The target is a bacterial DUF2281 domain-containing protein.

Target sequence: MSADQIIEDIKHLPREEQSRVVQFAVELARTRQATPERLAQIATEMLATTDASEKKRLEAELTSGFFGD

Starting binder sequence: MSIREKFKKLVSALLVIIDVILKALVKKGFSEEIIEQAKEIKKELEKIYEMIIKGEPNEEIAKRLEEVEESIDEFWDAVQAERIKKKLNQ

Predicted complex (target, then binder):
């Protein structure tokens, strides 16, 4: 069974059942997200750095960590 | 380090985080509802920061921090839920 088949089945579920699947997917996404401690660490480095290039790199890392990309 | 200094460092870090994420949410085209949720969190964090600077009681600061942390947890999940729902509608 492919992921595409599973996603198509989810689209046809009643709204309440879709919400249950979305909540499960949110929990899975948390495993890919940076911890609050790591995000705070990145933010602290952003406050300390004056180099614009380094600040931009840290901003991207913070964004990626938050979204789980 | 004093509790007040710890609160100040925590709130400063959270303000950086929310500013970065708010910009990303706008750029990524998130709903007005999600963007407003982030703005409300930012406003509360700014209020807490002012309370720290003014020397308000640590008990009041801690209470507000606990409340905003609950709001942050809800926001965190709401962002991911919106991302997932958008994927399901494509």
């Amino acid at each position: 069974m492919s992921a595409d088949q599973i996603i198509e089945d989810i689209k046809h579920l009643p709204r309440e059942e879709q919400s249950r699947v979305v909540q499960f997917a949110v929990e899975l996404a948390r495993t890919r997200q940076a911890t609050p401690e790591r995000l705070a660490q990145i933010a602290t480095e952003m406050l300390a750095t004056t180099d614009a290039s380094e600040k931009k790199r840290l901003e991207a890392e913070l964004t990626s960590g938050f979204f789980g990309d | 380090m004093s509790i007040r200094e710890k609160f100040k460092k925590l709130v400063s870090a959270l303000l950086v985080i929310i500013d970065v994420i708010l910009k990303a949410l706008v750029k990524k085209g998130f709903s007005e509802e999600i963007i407003e949720q982030a703005k409300e969190i930012k406003k509360e964090l700014e209020k807490i920061y002012e309370m720290i600077i003014k020397g308000e009681p640590n008990e009041e600061i801690a209470k507000r921090l606990e409340e905003v942390e609950e709001s942050i947890d809800e926001f965190w999940d709401a962002v991911q839920a919106e991302r997932i729902k958008k994927k399901l509608n494509q």

All structures here were modeled, and every statement about binding is a prediction from the modeled interface, not a measurement.

The first candidate combined Val20Pro and Lys85Glu. Val20, in the binder's first helix, lay against target Met46, Glu59 and Leu62, while Lys85, in its third helix, touched target Val22. This was a far poorer predicted binder than the starting design, which remained the parent. Glu85 still reached Val22, but Pro20 kept only Glu59. Proline strains a helix and is the likelier culprit, although the substitutions were not tested separately.

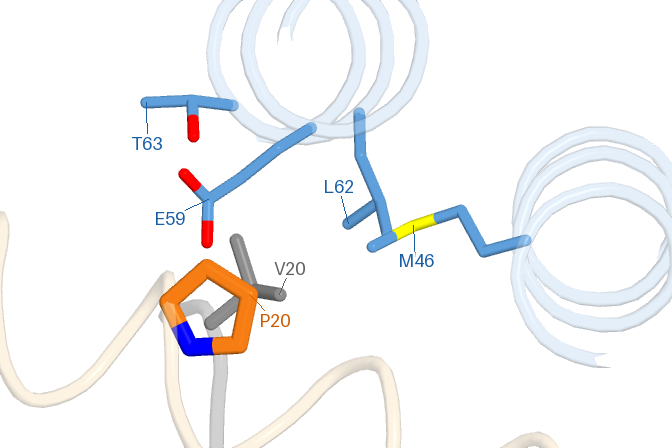
Val20Pro beside target Met46, Glu59, Leu62 and Thr63, with the old side chain gray, the new one orange and target residues blue. Dashes in these pictures mark polar contacts in a single prediction; some don't hold up in repeat predictions, and the text doesn't count them.

Ser12Gly removed a first-helix side chain that only grazed target Leu47. It was predicted to be tolerated. Glycine stayed marginally in touch, suggesting that the serine offered little. Like all the neutral changes, it was not carried forward.

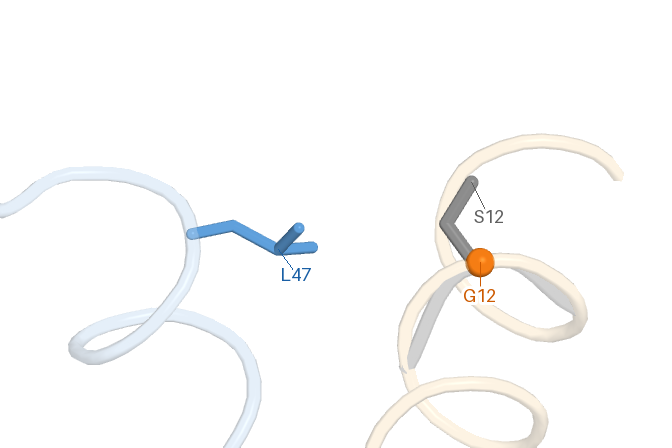
Ser12Gly near target Leu47.

Trp76Gln and Ala81Thr came together in the third helix, where Trp76 rested on target Leu39 and Phe66, and Ala81 brushed Val22 and Val26. Predicted binding was essentially unchanged. Gln76 gave up Leu39, kept Phe66 and hydrogen-bonded to target Arg30, which also gained a salt bridge from binder Asp73. Thr81 remained peripheral. Polar gains may have offset the lost packing.

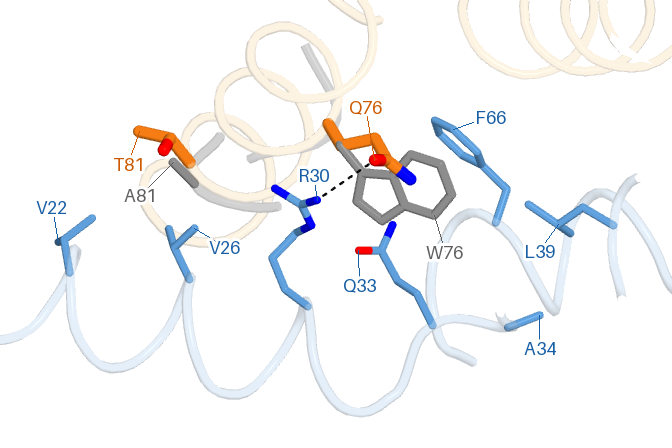
Trp76Gln and Ala81Thr among target Val22, Val26, Arg30, Gln33, Leu39 and Phe66.

Asp77Thr replaced a residue that touched target Val26 and formed a salt bridge with Arg30. The candidate was neither a better nor a poorer predicted binder. Threonine retained Val26 and hydrogen-bonded to Arg30, while binder Asp73 took over the salt bridge, apparently compensating.

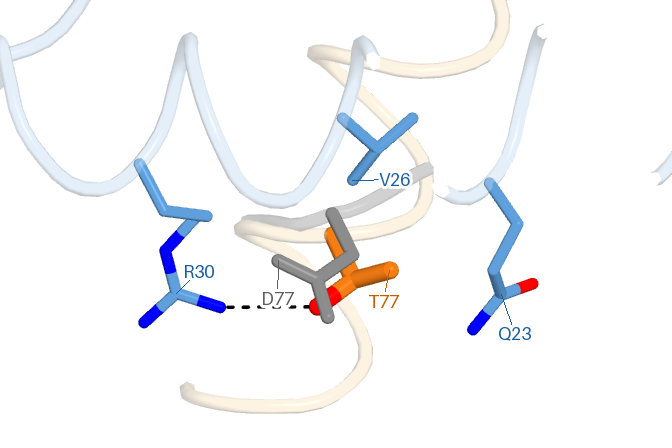
Asp77Thr with target Gln23, Val26 and Arg30.

Lys85Tyr put an aromatic ring where the lysine had met target Val22. It was predicted to be advantageous, and this candidate became the parent. Tyr85 touched the same valine, and a ring plausibly covers that nonpolar surface better than a flexible, charged chain. Farther away, binder Asp73 gained a salt bridge and a backbone hydrogen bond to target Arg30, so the benefit may not have been purely local.

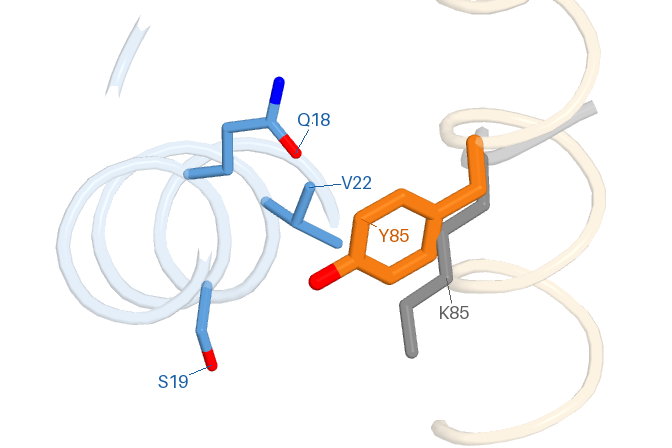
Lys85Tyr beside target Gln18, Ser19 and Val22.

On this Tyr85 parent, Ala13Glu enlarged a first-helix residue touching target Ala40. The prediction hardly moved. Glutamate kept Ala40, reached Ala43 and hydrogen-bonded to Thr44, gains perhaps balanced by the cost of partly burying a charge.

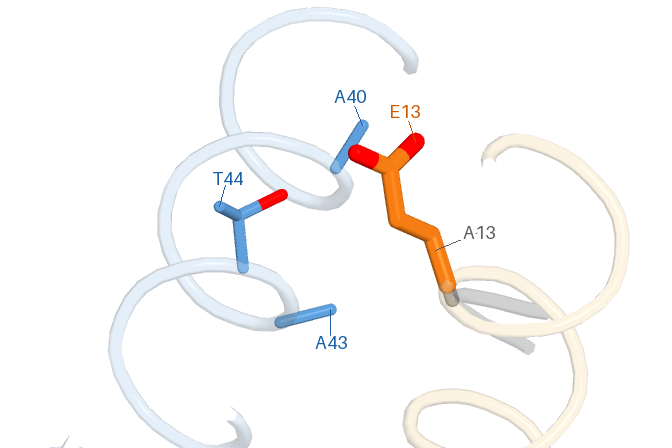
Ala13Glu facing target Ala40, Ala43 and Thr44.

Ile17Val shortened a side chain nestled among target Leu39, Ala43 and Leu62. The trimming was predicted to be tolerated. Valine lost Ala43, and binder Ile21 and Gln90 lost their holds on target Leu62 and Lys11, respectively. Still, Val17 touched both leucines, which seemed to suffice.

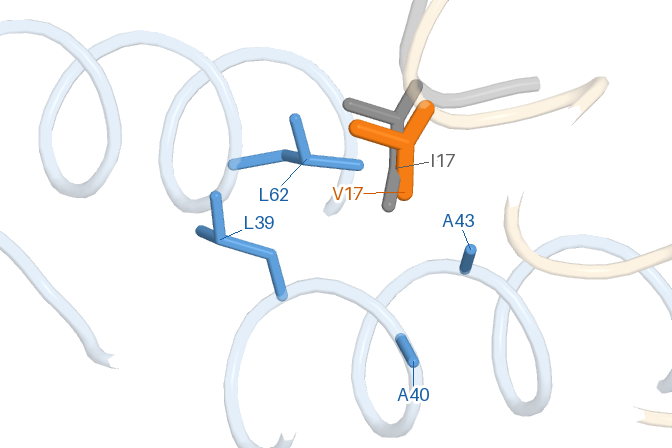
Ile17Val among target Leu39, Ala40, Ala43 and Leu62.

One helical turn along, Ile21Val altered a residue contacting target Leu62 and Phe66. Predicted binding stayed level. Valine retained only Phe66, so the reach to Leu62 appeared dispensable.

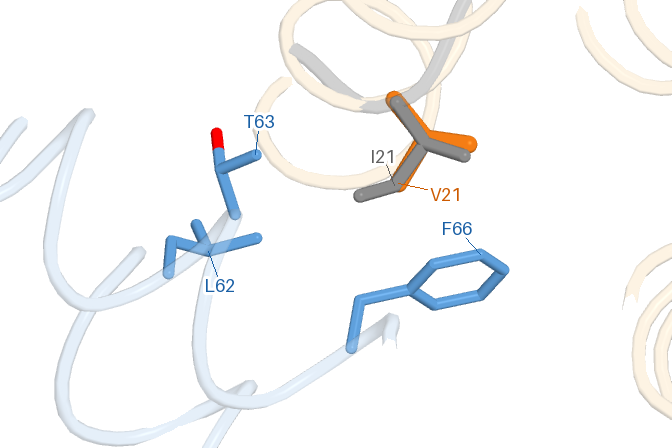
Ile21Val with target Leu62, Thr63 and Phe66.

Ala24Val was paired with Arg83Glu. From the first and third helices, respectively, Ala24 and Arg83 both touched target Phe67, and the arginine also hydrogen-bonded to its backbone and formed a salt bridge with Asp69. The result was a poorer predicted binder. Val24 added target Thr63, but Glu83 lost those polar bonds and scarcely reached Phe67, and binder Gln80 lost its own bond to that backbone. Reversing the charge near an aspartate probably hurt, though a cost from valine could not be excluded.

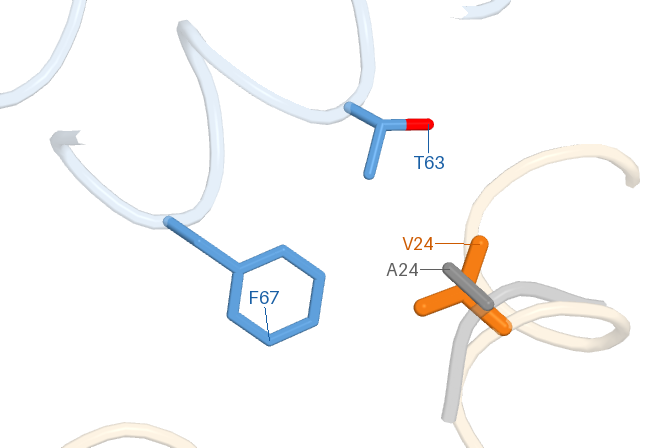
Ala24Val next to target Thr63 and Phe67.

Val16Asp introduced a charge where the first helix met target Ala43, Met46 and Leu47. It was predicted to be severely damaging. Aspartate retained only Leu47, and binder Ala13, Ile21 and Lys23 lost contact with target Ala40, Leu62 and Glu59, respectively. A carboxylate is costly to strip of water, and this nonpolar patch presumably offered nothing in return.

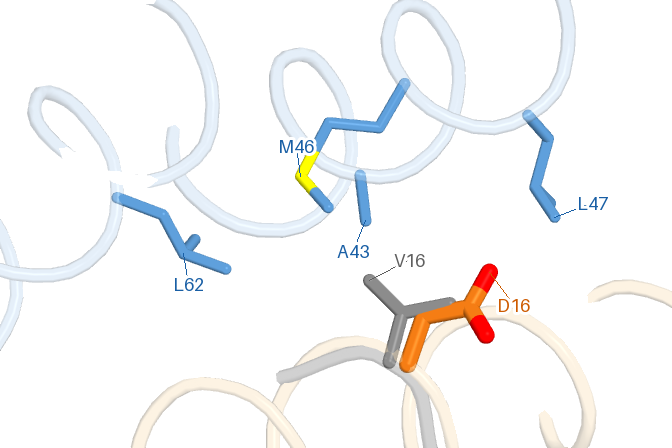
Val16Asp against target Ala43, Met46, Leu47 and Leu62.

Lys23Thr replaced the lysine that formed a salt bridge with target Glu59. The substitution was predicted to be neutral. Threonine found no lasting partner, implying that the bridge contributed little, as is common for solvent-exposed ion pairs.

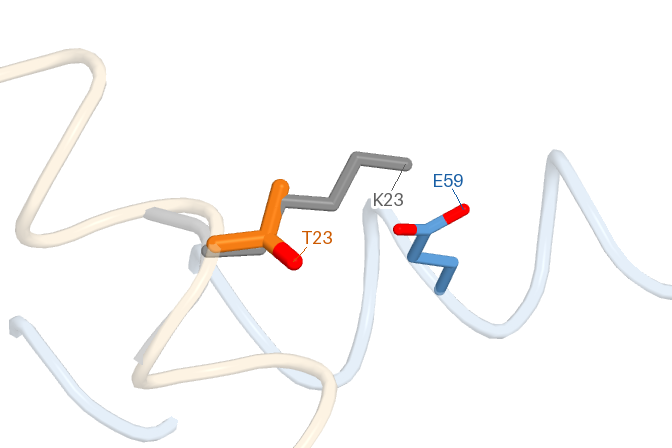
Lys23Thr opposite target Glu59.

Ala13Gly took away the methyl group touching target Ala40. The candidate matched the parent in predicted binding. Glycine only skimmed Ala43 and Leu47. With glutamate also accepted, position 13 seemed to demand no particular side chain.

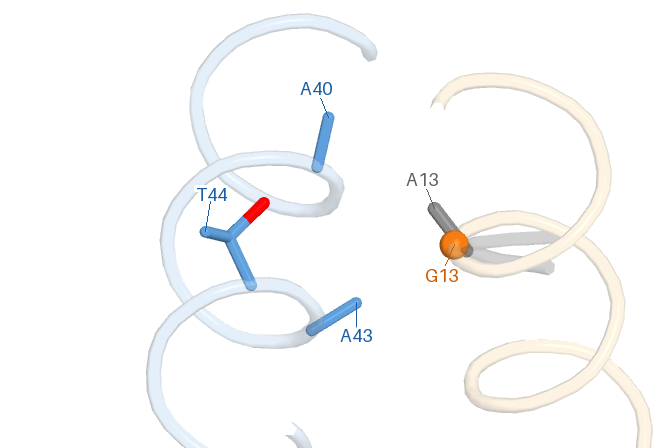
Ala13Gly near target Ala40, Ala43 and Thr44.

Val16Phe and Trp76Asp changed the binder's contacts with target Ala43, Met46 and Leu47, and with Leu39 and Phe66, respectively. Together they were predicted to be damaging. Phe16 kept the valine's partners, but binder Ala13, Val20 and Ile21 lost target Ala40, Met46 and Leu62, respectively, as though the ring had wedged the helices apart. Asp76 traded its hydrophobic contacts for a salt bridge with target Arg30. Either change could have been responsible.

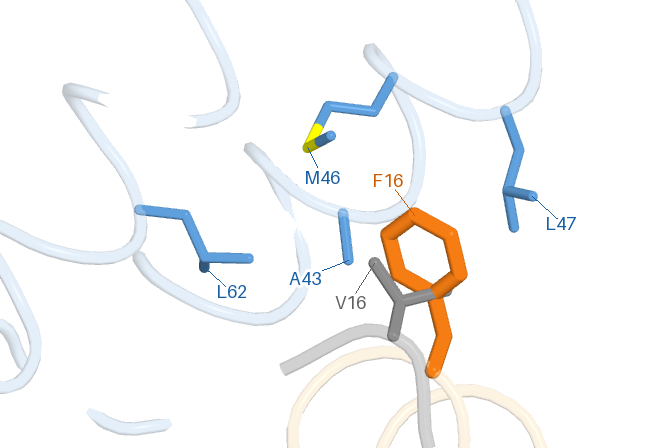
Val16Phe among target Ala43, Met46, Leu47 and Leu62.

Asp77Lys and Leu88Asp both fell in the third helix. Asp77 had engaged target Val26 and Arg30, and Leu88 had leaned on Ile10 and Lys11. This candidate was a much poorer predicted binder. Lys77 was left grazing the like-charged Arg30, Asp88 made no stable contact, and binder Trp76 and Val79 slipped off target Leu39 and Phe66, respectively. Charge repulsion and the loss of a hydrophobic anchor were both plausible causes.

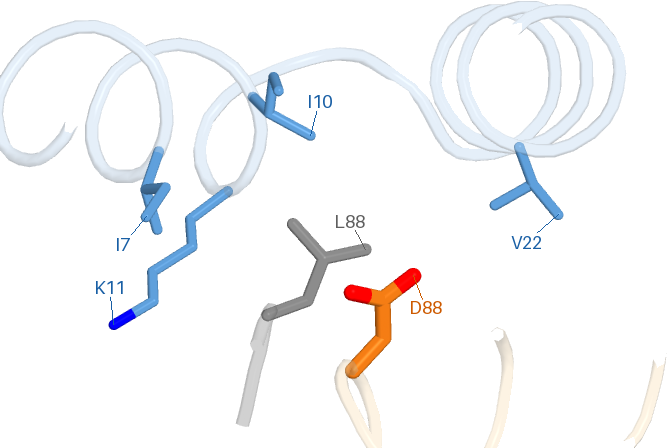
Leu88Asp near target Ile7, Ile10, Lys11 and Val22.

Gln80Asp shortened a residue that touched target Val26, Ala29 and Gln33 and hydrogen-bonded to the Phe67 backbone. It was predicted to be tolerated. Aspartate kept Val26 and bonded to Gln33, while binder Trp76 gained hydrogen bonds to Gln33 and the Phe66 backbone, possibly making up for the lost link.

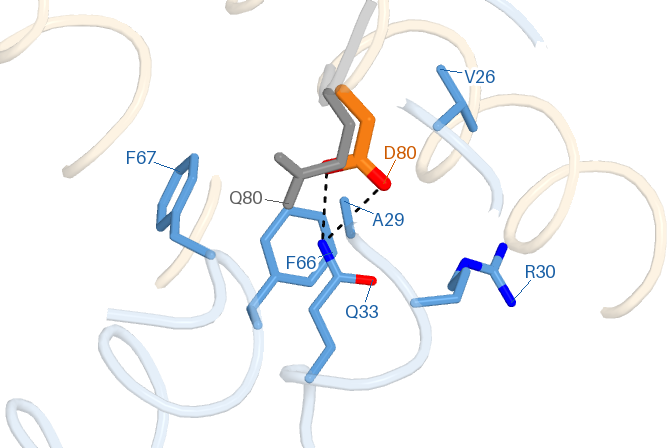
Gln80Asp with target Val26, Ala29, Arg30, Gln33, Phe66 and Phe67.

Ala81Val added bulk at a position just within reach of target Val22 and Val26. There was no appreciable predicted change. Valine settled against Val22, but binder Lys23 lost its bridge to target Glu59 and binder Asp73 its backbone bond to Arg30, perhaps canceling a small gain.

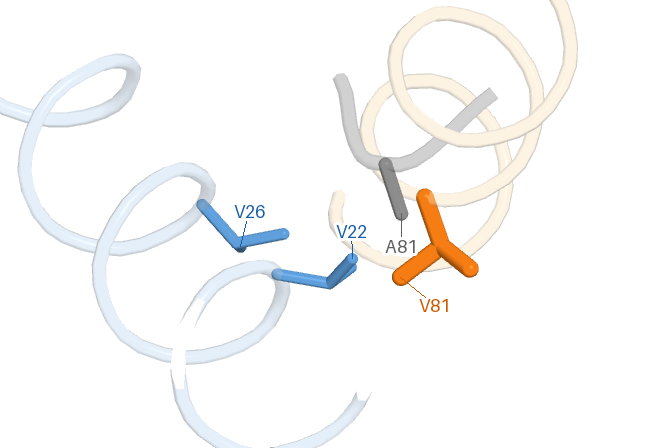
Ala81Val beside target Val22 and Val26.

Trp76Gln returned, now with Gln90Asn. Trp76 lay on target Leu39 and Phe66, and the binder's terminal Gln90 made a backbone hydrogen bond to target Lys11. The pair gave a better predicted binder and became the parent. Gln76 touched Gln33 and Phe66 and hydrogen-bonded to the Phe66 backbone, whereas Asn90 only brushed Lys11. The new bond may have helped, but Trp76Gln had been neutral alongside Ala81Thr on the earlier parent, and other contacts disappeared here, including the Asp73 salt bridge. The contacts therefore did not fully explain the gain, and neither substitution could be credited alone.

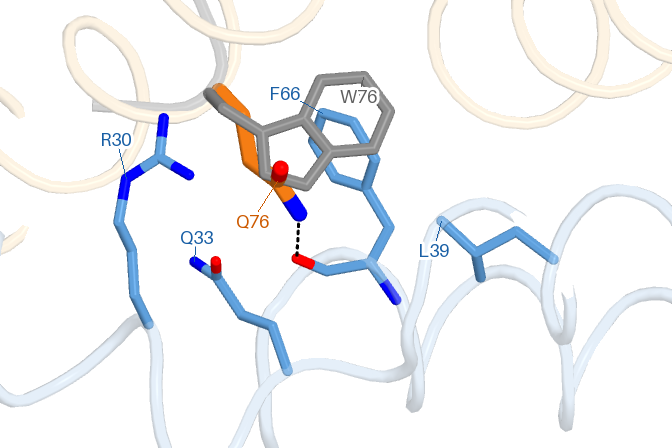
Trp76Gln among target Arg30, Gln33, Leu39 and Phe66.

That candidate, carrying Trp76Gln, Lys85Tyr and Gln90Asn, was the best overall and a far better predicted binder than the starting design, with a confidently modeled interface.

Final binder sequence: MSIREKFKKLVSALLVIIDVILKALVKKGFSEEIIEQAKEIKKELEKIYEMIIKGEPNEEIAKRLEEVEESIDEFQDAVQAERIYKKLNN

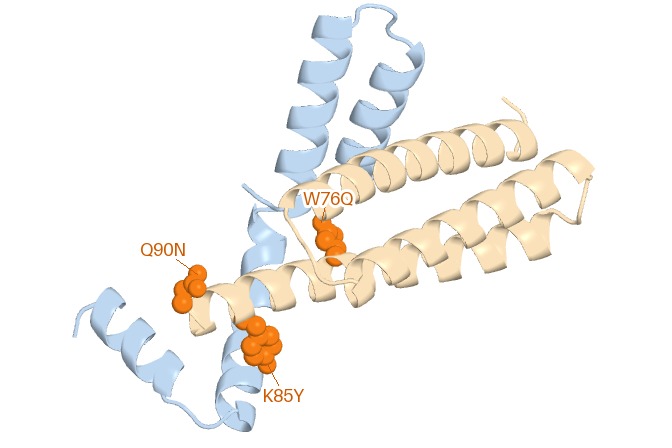
The final complex, with the target pale blue, the binder pale orange and the side chains that differ from the start as orange spheres.

For this target, the predictions favored medium-sized hydrophobic side chains at binder positions 16, 17, 20 and 21, facing the surface formed by target Leu39, Ala43, Met46, Leu47, Leu62 and Phe66. Valine sufficed at either 17 or 21. Binder Leu25, Phe30, Phe75 and Val79 enclosed target Phe66 and Phe67, and binder Ile84 covered Val22, Ala25 and Val26, although these positions were never varied. Along the third helix, the models favored tyrosine over lysine at 85 and accepted glutamine at 76. Paired substitutions suggested keeping arginine at 83 for the target's Phe67 backbone and Asp69, an acidic or neutral polar residue at 77 for Arg30, and leucine at 88 for Ile10. Positions 12, 13, 23, 80 and 81 accepted the alternatives tried. The clearest thing to avoid was aspartate at 16. Proline at 20, a bulky ring at 16, lysine at 77 and acidic residues at 76, 83, 85 or 88 also appeared in poorer predicted binders, but only in pairs that left the individual blame uncertain.